Designing a minibinder against Cys-tRNA(Pro)/Cys-tRNA(Cys) deacylase

A surface built largely from loops, with charged side chains, small nonpolar groups and exposed backbone lying close together, is an awkward thing to bind, because a partner must compensate for every polar group it takes away from water. That is the problem this site on the bacterial Cys-tRNA(Pro)/Cys-tRNA(Cys) deacylase poses for a 71-residue minibinder.

Target sequence: MTPAIRLLASRGIAHDVMRYEATPSDDEYGVAAARALGLPPDRVFKTLVATTDRGDYVVGLVPVDTRLDLKKLAPAVGAKKASMAEPSAVSRVTGYVLGGVSPLGQKKRLATIIDASARDLTRMHISGGRRGLEIALAPADLVALTDARFNEIALRD

Starting binder: DEILKKYFYFDGKGYGISDDPELNDKIQDALFEPEEGKKEIIKYLKKKGLKEKDIKKIIKYVKKIIKEIKQ

The predicted pose of the binder on its target:
């Protein structure tokens, strides 16, 4: 049982746990999850960690088929600049291994921004804290659990 | 060390992570369930044909990674 699932269960938050067979050599973990589960990519969100010019770490959730817009993320957290965190730092600050990072149950609370596209969804899908494990829940519940805010932070190709 | 470089990425800031997604999954399992996770890592590495000496080096390094993640 991952920290994410343990948190949801302990708080009695409505959610679904979905499992899929994770294949080796997938380069886009979140896209692989959406494909394996037959989910629209704009309903599945990947959890990315950035650093700011202040030395803070921040979490951005964006649809799996988009990229994190660092130019929009920085002002959303009151910072001047943001860059992607190094892989080892991601694991150190979140308490998850790369590829299984969930916004839930992290080692400590980090400032969290959810892409505005999630705001009006009934359900969104996020990592369950292990590759091959996804969680579906209401965006409002994710906000309540993480103290997150919504902003436009996804870069669409 | 040659065996560690084969399985782990070093990002210049400290401990690297595995470039092997399946090994990463097992490291994650060991993070939450240390004894069972350790057994599964050993089983996986034996299946890949690694010798006991190299498996011991990898396990020692995995324990170090897990300790740092938990701090």
């Amino acid at each position: 049982m991952t920290p994410a699932i343990r948190l949801l269960a302990s708080r009695g938050i409505a959610h679904d746990v979905m499992r899929y067979e994770a294949t080796p050599s997938d380069d886009e973990y979140g896209v692989a999850a959406a494909r394996a589960l037959g989910l629209p990519p704009d309903r599945v969100f990947k959890t990315l960690v950035a650093t700011t010019d202040r030395g803070d770490y921040v979490v951005g959730l964006v649809p799996v088929d988009t990229r994190l817009d660092l130019k929009k993320l920085a002002p959303a957290v009151g910072a001047k600049k943001a860059s992607m965190a190094e892989p080892s730092a991601v694991s150190r600050v979140t308490g998850y291994v790369l590829g299984g990072v969930s916004p839930l149950g992290q080692k400590k609370r980090l400032a969290t921004i959810i892409d505005a596209s999630a705001r009006d969804l009934t359900r969104m899908h996020i990592s369950g804290g292990r590759r091959g494990l996804e969680i579906a829940l209401a965006p409002a519940d994710l906000v309540a659990l993480t103290d997150a805010r919504f902003n436009e932070i996804a870069l669409r190709d | 060390d040659e065996i560690l470089k084969k399985y782990f990425y070093f990002d210049g800031k400290g401990y690297g992570i595995s470039d092997d997604p399946e090994l990463n999954d097992k490291i994650q399992d060991a993070l939450f369930e240390p004894e069972e996770g350790k057994k599964e890592i050993i089983k996986y590495l034996k299946k890949k044909g690694l010798k006991e000496k190299d498996i011991k080096k990898i396990i020692k390094y995995v324990k170090k990674i897990i300790k740092e993640i938990k701090q």

All structures and binding effects described here are computed, and none has been measured. The starting binder has no reliably predicted position on the target, and each round makes its replacements on the best design so far.

Round 1. The I27H, L31I form of the binder is predicted to grip the target less tightly. Both positions are in helix 2, where one trades a hydrocarbon for a polar ring and the other gains a β-branch. Neither version docks convincingly, so contacts cannot explain the decline, and the pair is dropped.

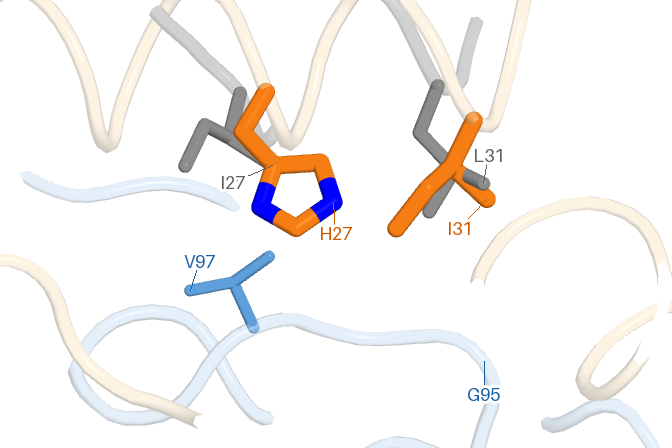
Binder replacements I27H and L31I, with old side chains in gray, new ones in orange, and target Gly95 and Val97 in blue. Dashes in these pictures mark polar contacts in a single prediction; the text goes by what most predictions agree on, which may be fewer bonds.

Round 2. Modelled with I17K and D25E, the binder underperforms the starting design. The first replacement puts a charge on strand 2, and the second lengthens an acid on helix 2. There is still no dependable interface to interpret, and neither is kept.

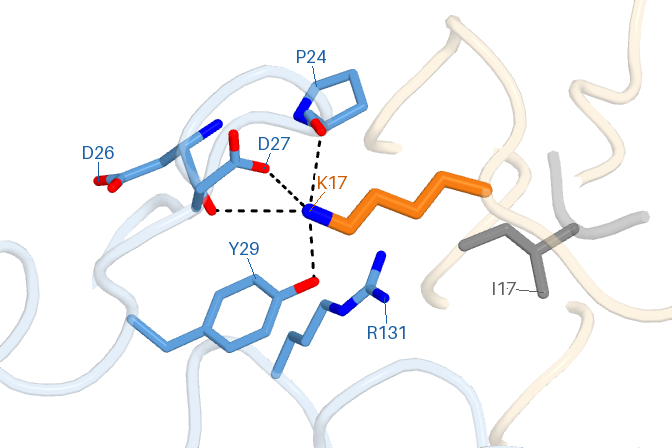
I17K, with the old binder laid onto the new pose, beside target Pro24, Asp26, Asp27, Tyr29 and Arg131.

Round 3. In silico, D29E with L31R should lower affinity for the target. Helix 2 gets a longer acid and exchanges a nonpolar side chain for a cation. The binder's placement remains uncertain, leaving the cause open, and the starting design stands.

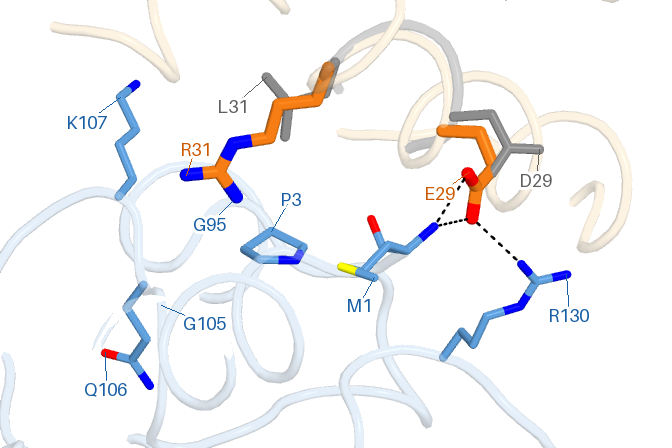
D29E and L31R, with the old binder laid onto the new pose, near target Pro3, Gly95, Lys107 and Arg130.

Round 4. With N24R, the predicted affinity of the binder rises. The complex now has a well-defined arrangement, with Arg24 of binder helix 2 lying against target Val97. Arginine has a long aliphatic stem, which plausibly covers a nonpolar surface that asparagine cannot reach. This lone replacement is carried forward.

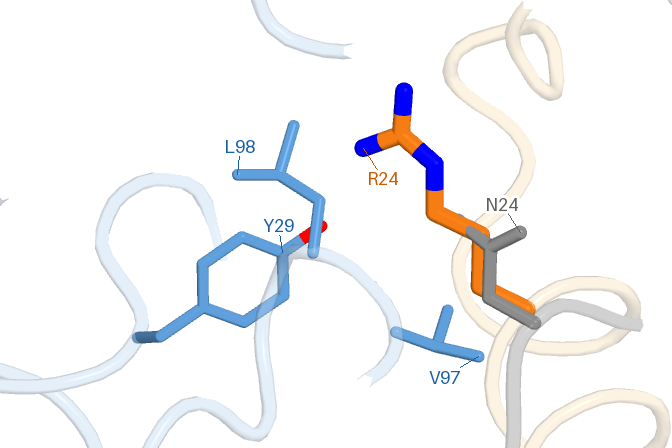
N24R with target Tyr29, Val97 and Leu98.

Round 5. Following D25N and F32D, both in helix 2, computed affinity increases over the best design so far. Binder Asp25 had a salt bridge to target Arg131; Asn25 instead hydrogen-bonds to that residue's backbone, still resting against target Arg130 and Arg131. Binder Phe32 lay on target Thr2 and Pro3, whereas Asp32 pairs with target Arg6. Binder Pro21 and Arg24 also gain contact with target Arg131 and Leu98, respectively, while binder Gln28 loses a hydrogen bond to the target's Gly129 backbone. The acid may be better placed at 32, but the two effects cannot be separated. Both replacements stay.

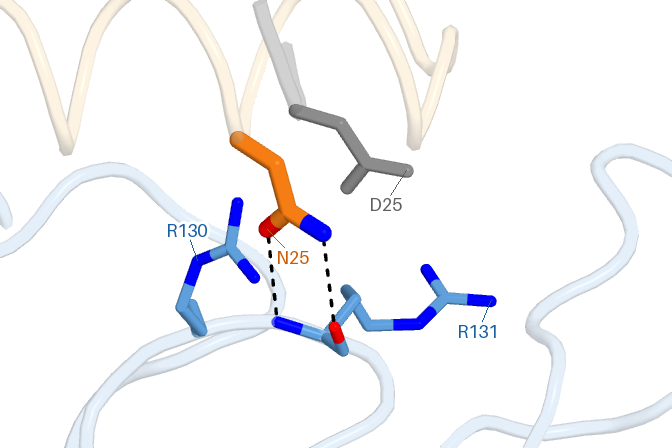
D25N with target Arg130 and Arg131.

Round 6. The D11A, K70R form is expected to hold the target far less tightly. In a binder loop, Asp11 sat against target Pro87 and hydrogen-bonded to both the side chain and backbone of target Ser88. Alanine keeps none of this, and binder Lys13 and Gly14 let go of target Glu86 and Ser88. Binder position 70 only grazes target Lys107 either way. New contacts from binder Asp19 and Pro21 to target residues 22 to 24 do not compensate. Asp11 probably anchors its loop, despite the like charge of target Glu86 nearby. The pair is discarded.

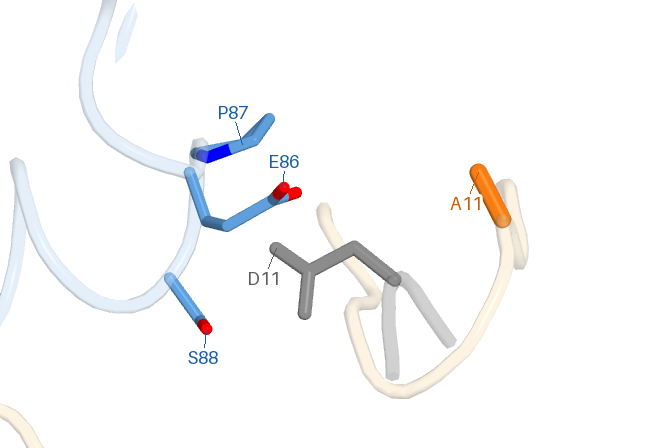
D11A with target Glu86, Pro87 and Ser88.

Round 7. With Q28R and L31P, the modelled binder falls far behind the best design so far, and no longer settles in a defined position. Binder Gln28 had fitted against target Tyr96 and Val97 and hydrogen-bonded to the Val97 backbone, while binder Leu31 only brushed target Gly95 and Val97. Arginine may not fit the glutamine's place, and proline, lacking an amide hydrogen, may disrupt helix 2. Neither is retained.

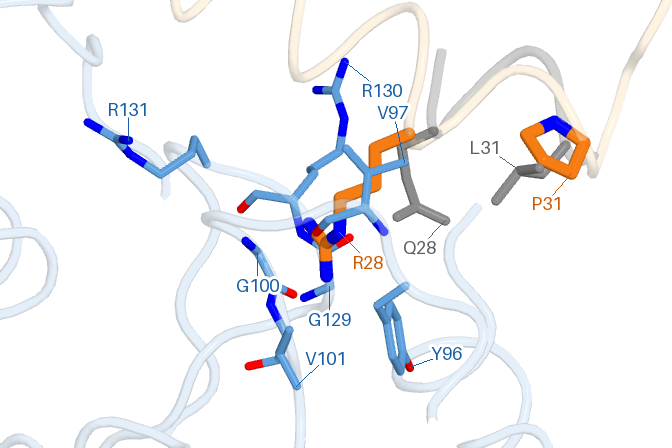
Q28R and L31P, with the variant laid onto the earlier design's pose, near target Tyr96, Val97, Gly129 and Arg130.

Round 8. By calculation, N25F with I69V should sharply lower affinity. The docking again becomes unreliable. Phenylalanine cannot reproduce the side-chain hydrogen bonding of binder Asn25, and valine shortens Ile69 of binder helix 4, which leaned on target Ser91 and Gly95. Either could be responsible, and both are set aside.

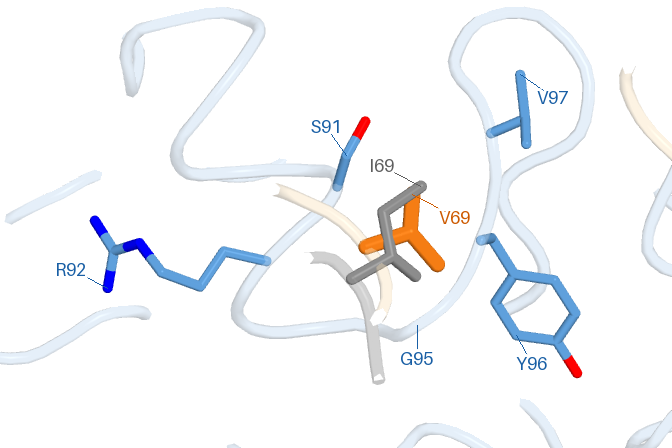
I69V with target Ser91, Arg92, Gly95, Tyr96 and Val97.

Round 9. With I17M, predicted affinity falls. This strand 2 position makes only glancing contact with target Val97 before and after, so the interface offers no explanation. Perhaps β-branched isoleucine supports the strand better than flexible methionine does. The binder keeps Ile17.

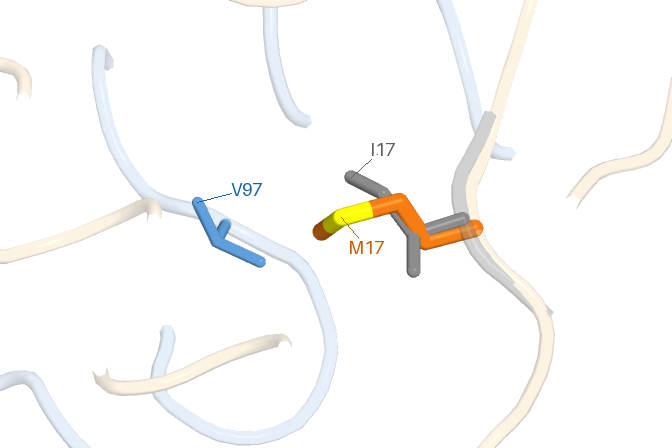
I17M with target Val97.

Round 10. Following I69Y and Q71M, computed affinity decreases steeply, and the binder loses its defined placement. Binder residues 69 and 71 had both hydrogen-bonded to target Lys107 through their backbones. Such bonds need no particular side chain, but they do need the chain held in position, and a bulky tyrosine against target Ser91 and Gly95 might push it away. Methionine may contribute too, and neither goes forward.

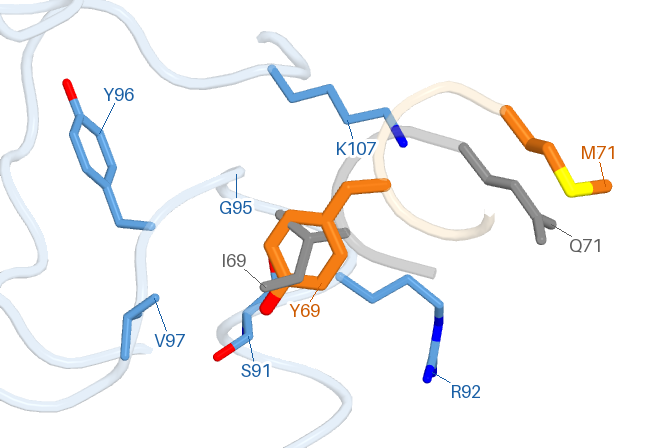
I69Y and Q71M with target Ser91, Gly95 and Lys107.

Round 11. The N25W, Q28L form is predicted to grip much more weakly. Two amides on helix 2, which had bonded to the backbone of target Arg131 and Val97, give way to hydrophobic side chains, and no trustworthy complex remains. Added nonpolar surface seems a poor substitute for satisfying the target's backbone. Both amides are kept.

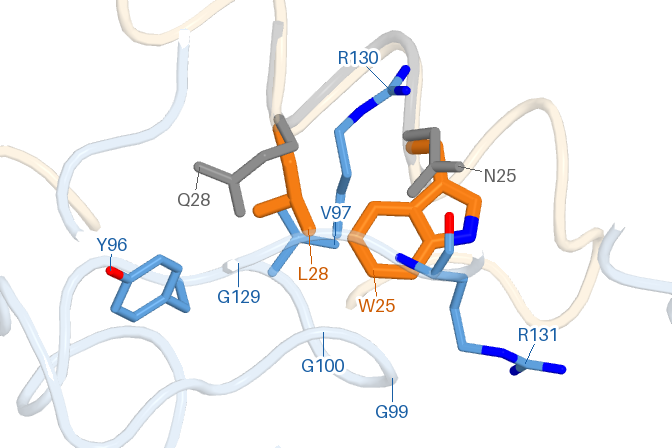
N25W and Q28L, with the variant laid onto the earlier design's pose, near target Tyr96, Val97, Arg130 and Arg131.

Round 12. Assessed with D29E and I69V, the binder greatly underperforms the best design so far in the prediction. Yet binder Glu29 preserves the salt bridge to target Arg130, and binder Val69 still meets target Ser91, Gly95 and Lys107, so the contacts do not account for the loss. Because the docking survives I69V here, Phe25 becomes the likelier cause of its collapse in round 8. This pair is also dropped.

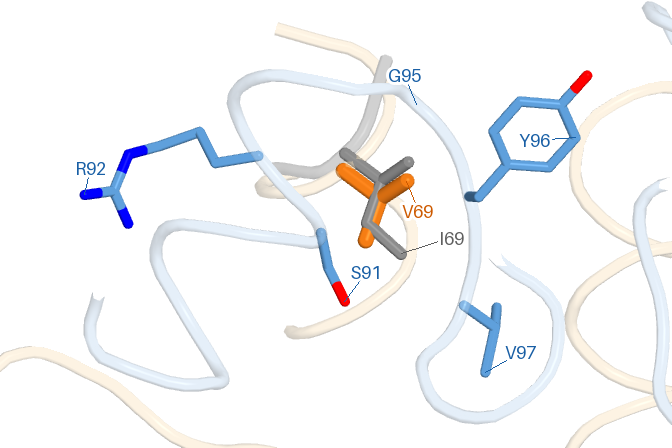
I69V beside target Ser91, Arg92 and Gly95.

Round 13. In silico, P21E should weaken binding. Binder Pro21 nestled against target Pro24 and Arg131; glutamate contacts target Tyr29 in place of Pro24 and forms a salt bridge with Arg131. An ion pair competing with water may be worth less than the fit and rigidity of proline early in helix 2. The proline stays.

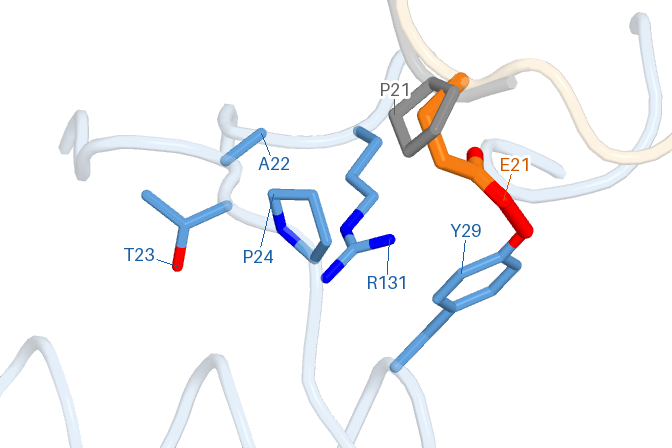
P21E with target Pro24, Tyr29 and Arg131.

Round 14. With R24K and D32F, modelled affinity falls a long way. In the best design so far, binder Arg24 hydrogen-bonds to target Tyr29 and lies across target Val97 and Leu98. Lysine keeps the Val97 contact and bonds to the Leu98 backbone, but loses Tyr29 and brings its charge close to target Arg131. Restoring binder Phe32 trades the salt bridge with target Arg6 for contact with target Pro3. Both changes plausibly cost something, despite added packing by binder Ile17 and Pro21, and neither is adopted.

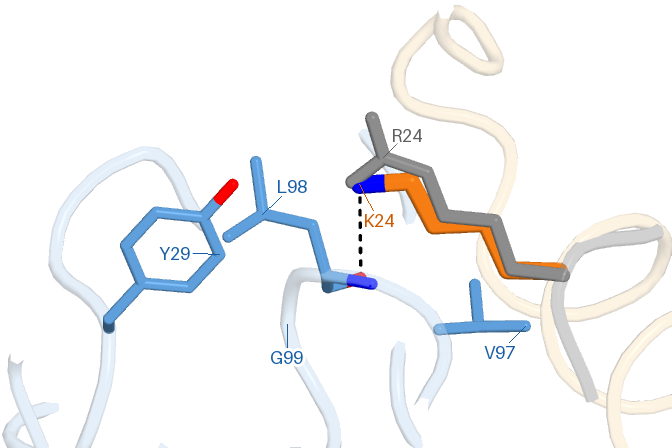
R24K with target Tyr29, Val97, Leu98 and Gly99.

Round 15. Following R24E and N25G, predicted affinity decreases greatly. Binder Glu24 pairs with target Arg131 but abandons target Val97 and Leu98. Binder Gly25 scarcely reaches target Arg130 and Arg131, loses the hydrogen bond, and may loosen the helix. Although binder Pro21 and Gln28 gain contacts, the binder's Asp11 loop loses several with target residues 86 to 88. As in round 13, a new salt bridge to target Arg131 appears not to repay what is given up. The pair is rejected.

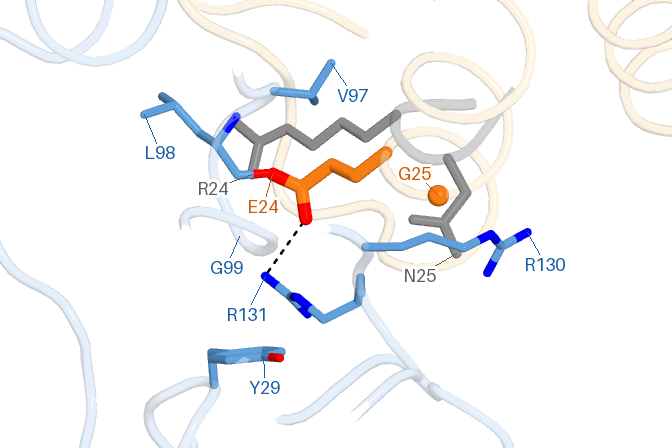
R24E and N25G with target Val97, Leu98, Arg130 and Arg131.

Round 16. The G16V, I59M form is predicted to grip the target far more tightly. Binder Gly16, in strand 2, made no lasting contact, whereas Val16 presses against target Pro87 and Ser88. Binder Tyr9 gives up its contact with Pro87, and binder Pro21 gains one with target Thr23. Valine probably fills a gap while favoring the strand conformation. Position 59, in helix 4, has no persistent target contact as either residue, though an effect through the fold cannot be excluded. Both are kept.

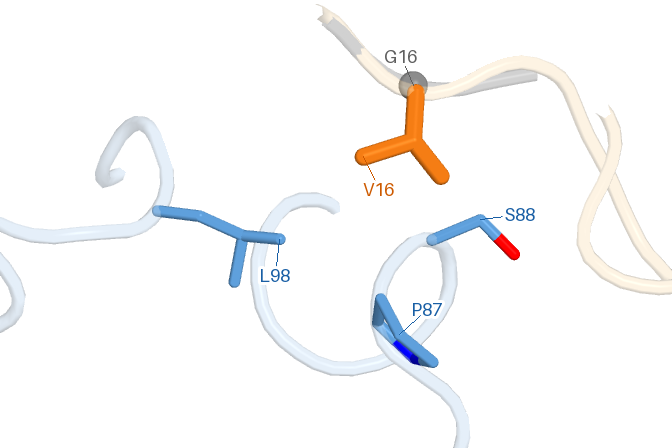
G16V with target Pro87, Ser88 and Leu98.

The best design overall comes from round 16. It carries G16V, N24R, D25N, F32D and I59M, and is predicted to bind far better than the start, through a well-defined interface.

Final binder: DEILKKYFYFDGKGYVISDDPELRNKIQDALDEPEEGKKEIIKYLKKKGLKEKDIKKIMKYVKKIIKEIKQ

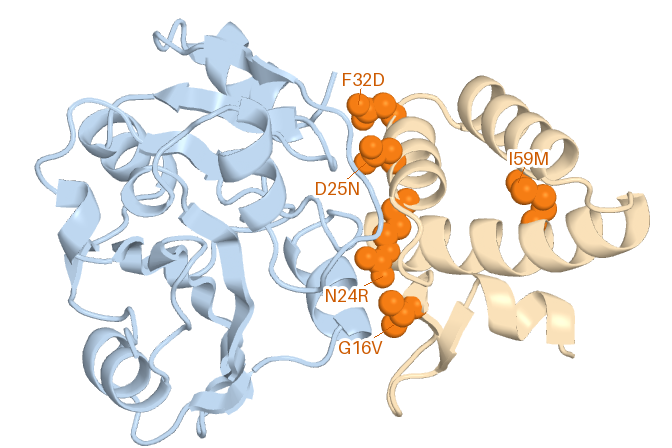
The whole final complex, with the target in pale blue, the binder in pale orange, and side chains that differ from the start as orange spheres.

The predictions favor a binder whose helix 2 covers the target's nonpolar patch and satisfies the backbone around it. Binder Arg24, the only replacement to help on its own, lies on target Val97 and Leu98, with binder Ile27 also on Val97. Amides at binder positions 25 and 28 bond to the backbone of target Arg131 and Val97, while binder aspartates 19, 29 and 32 meet target Arg131, Arg130 and Arg6, respectively. Around this helix, the favored binder has Asp11 bonding to target Ser88, a compact Val16 against target Pro87, a rigid Pro21 beside target Pro24, and Ile69 against target Ser91 and Gly95, with its terminal backbone engaging target Lys107.

The predictions disfavor methionine at binder position 17 and glutamate at 21. With less certainty, because the replacements came in pairs, they also argue against removing Asp11, giving up Arg24, placing large hydrophobic groups at 25, 28 or 32, putting proline at 31, or resizing Ile69. An extra salt bridge looks like a poor bargain here when it displaces close packing or a hydrogen bond to the target's backbone.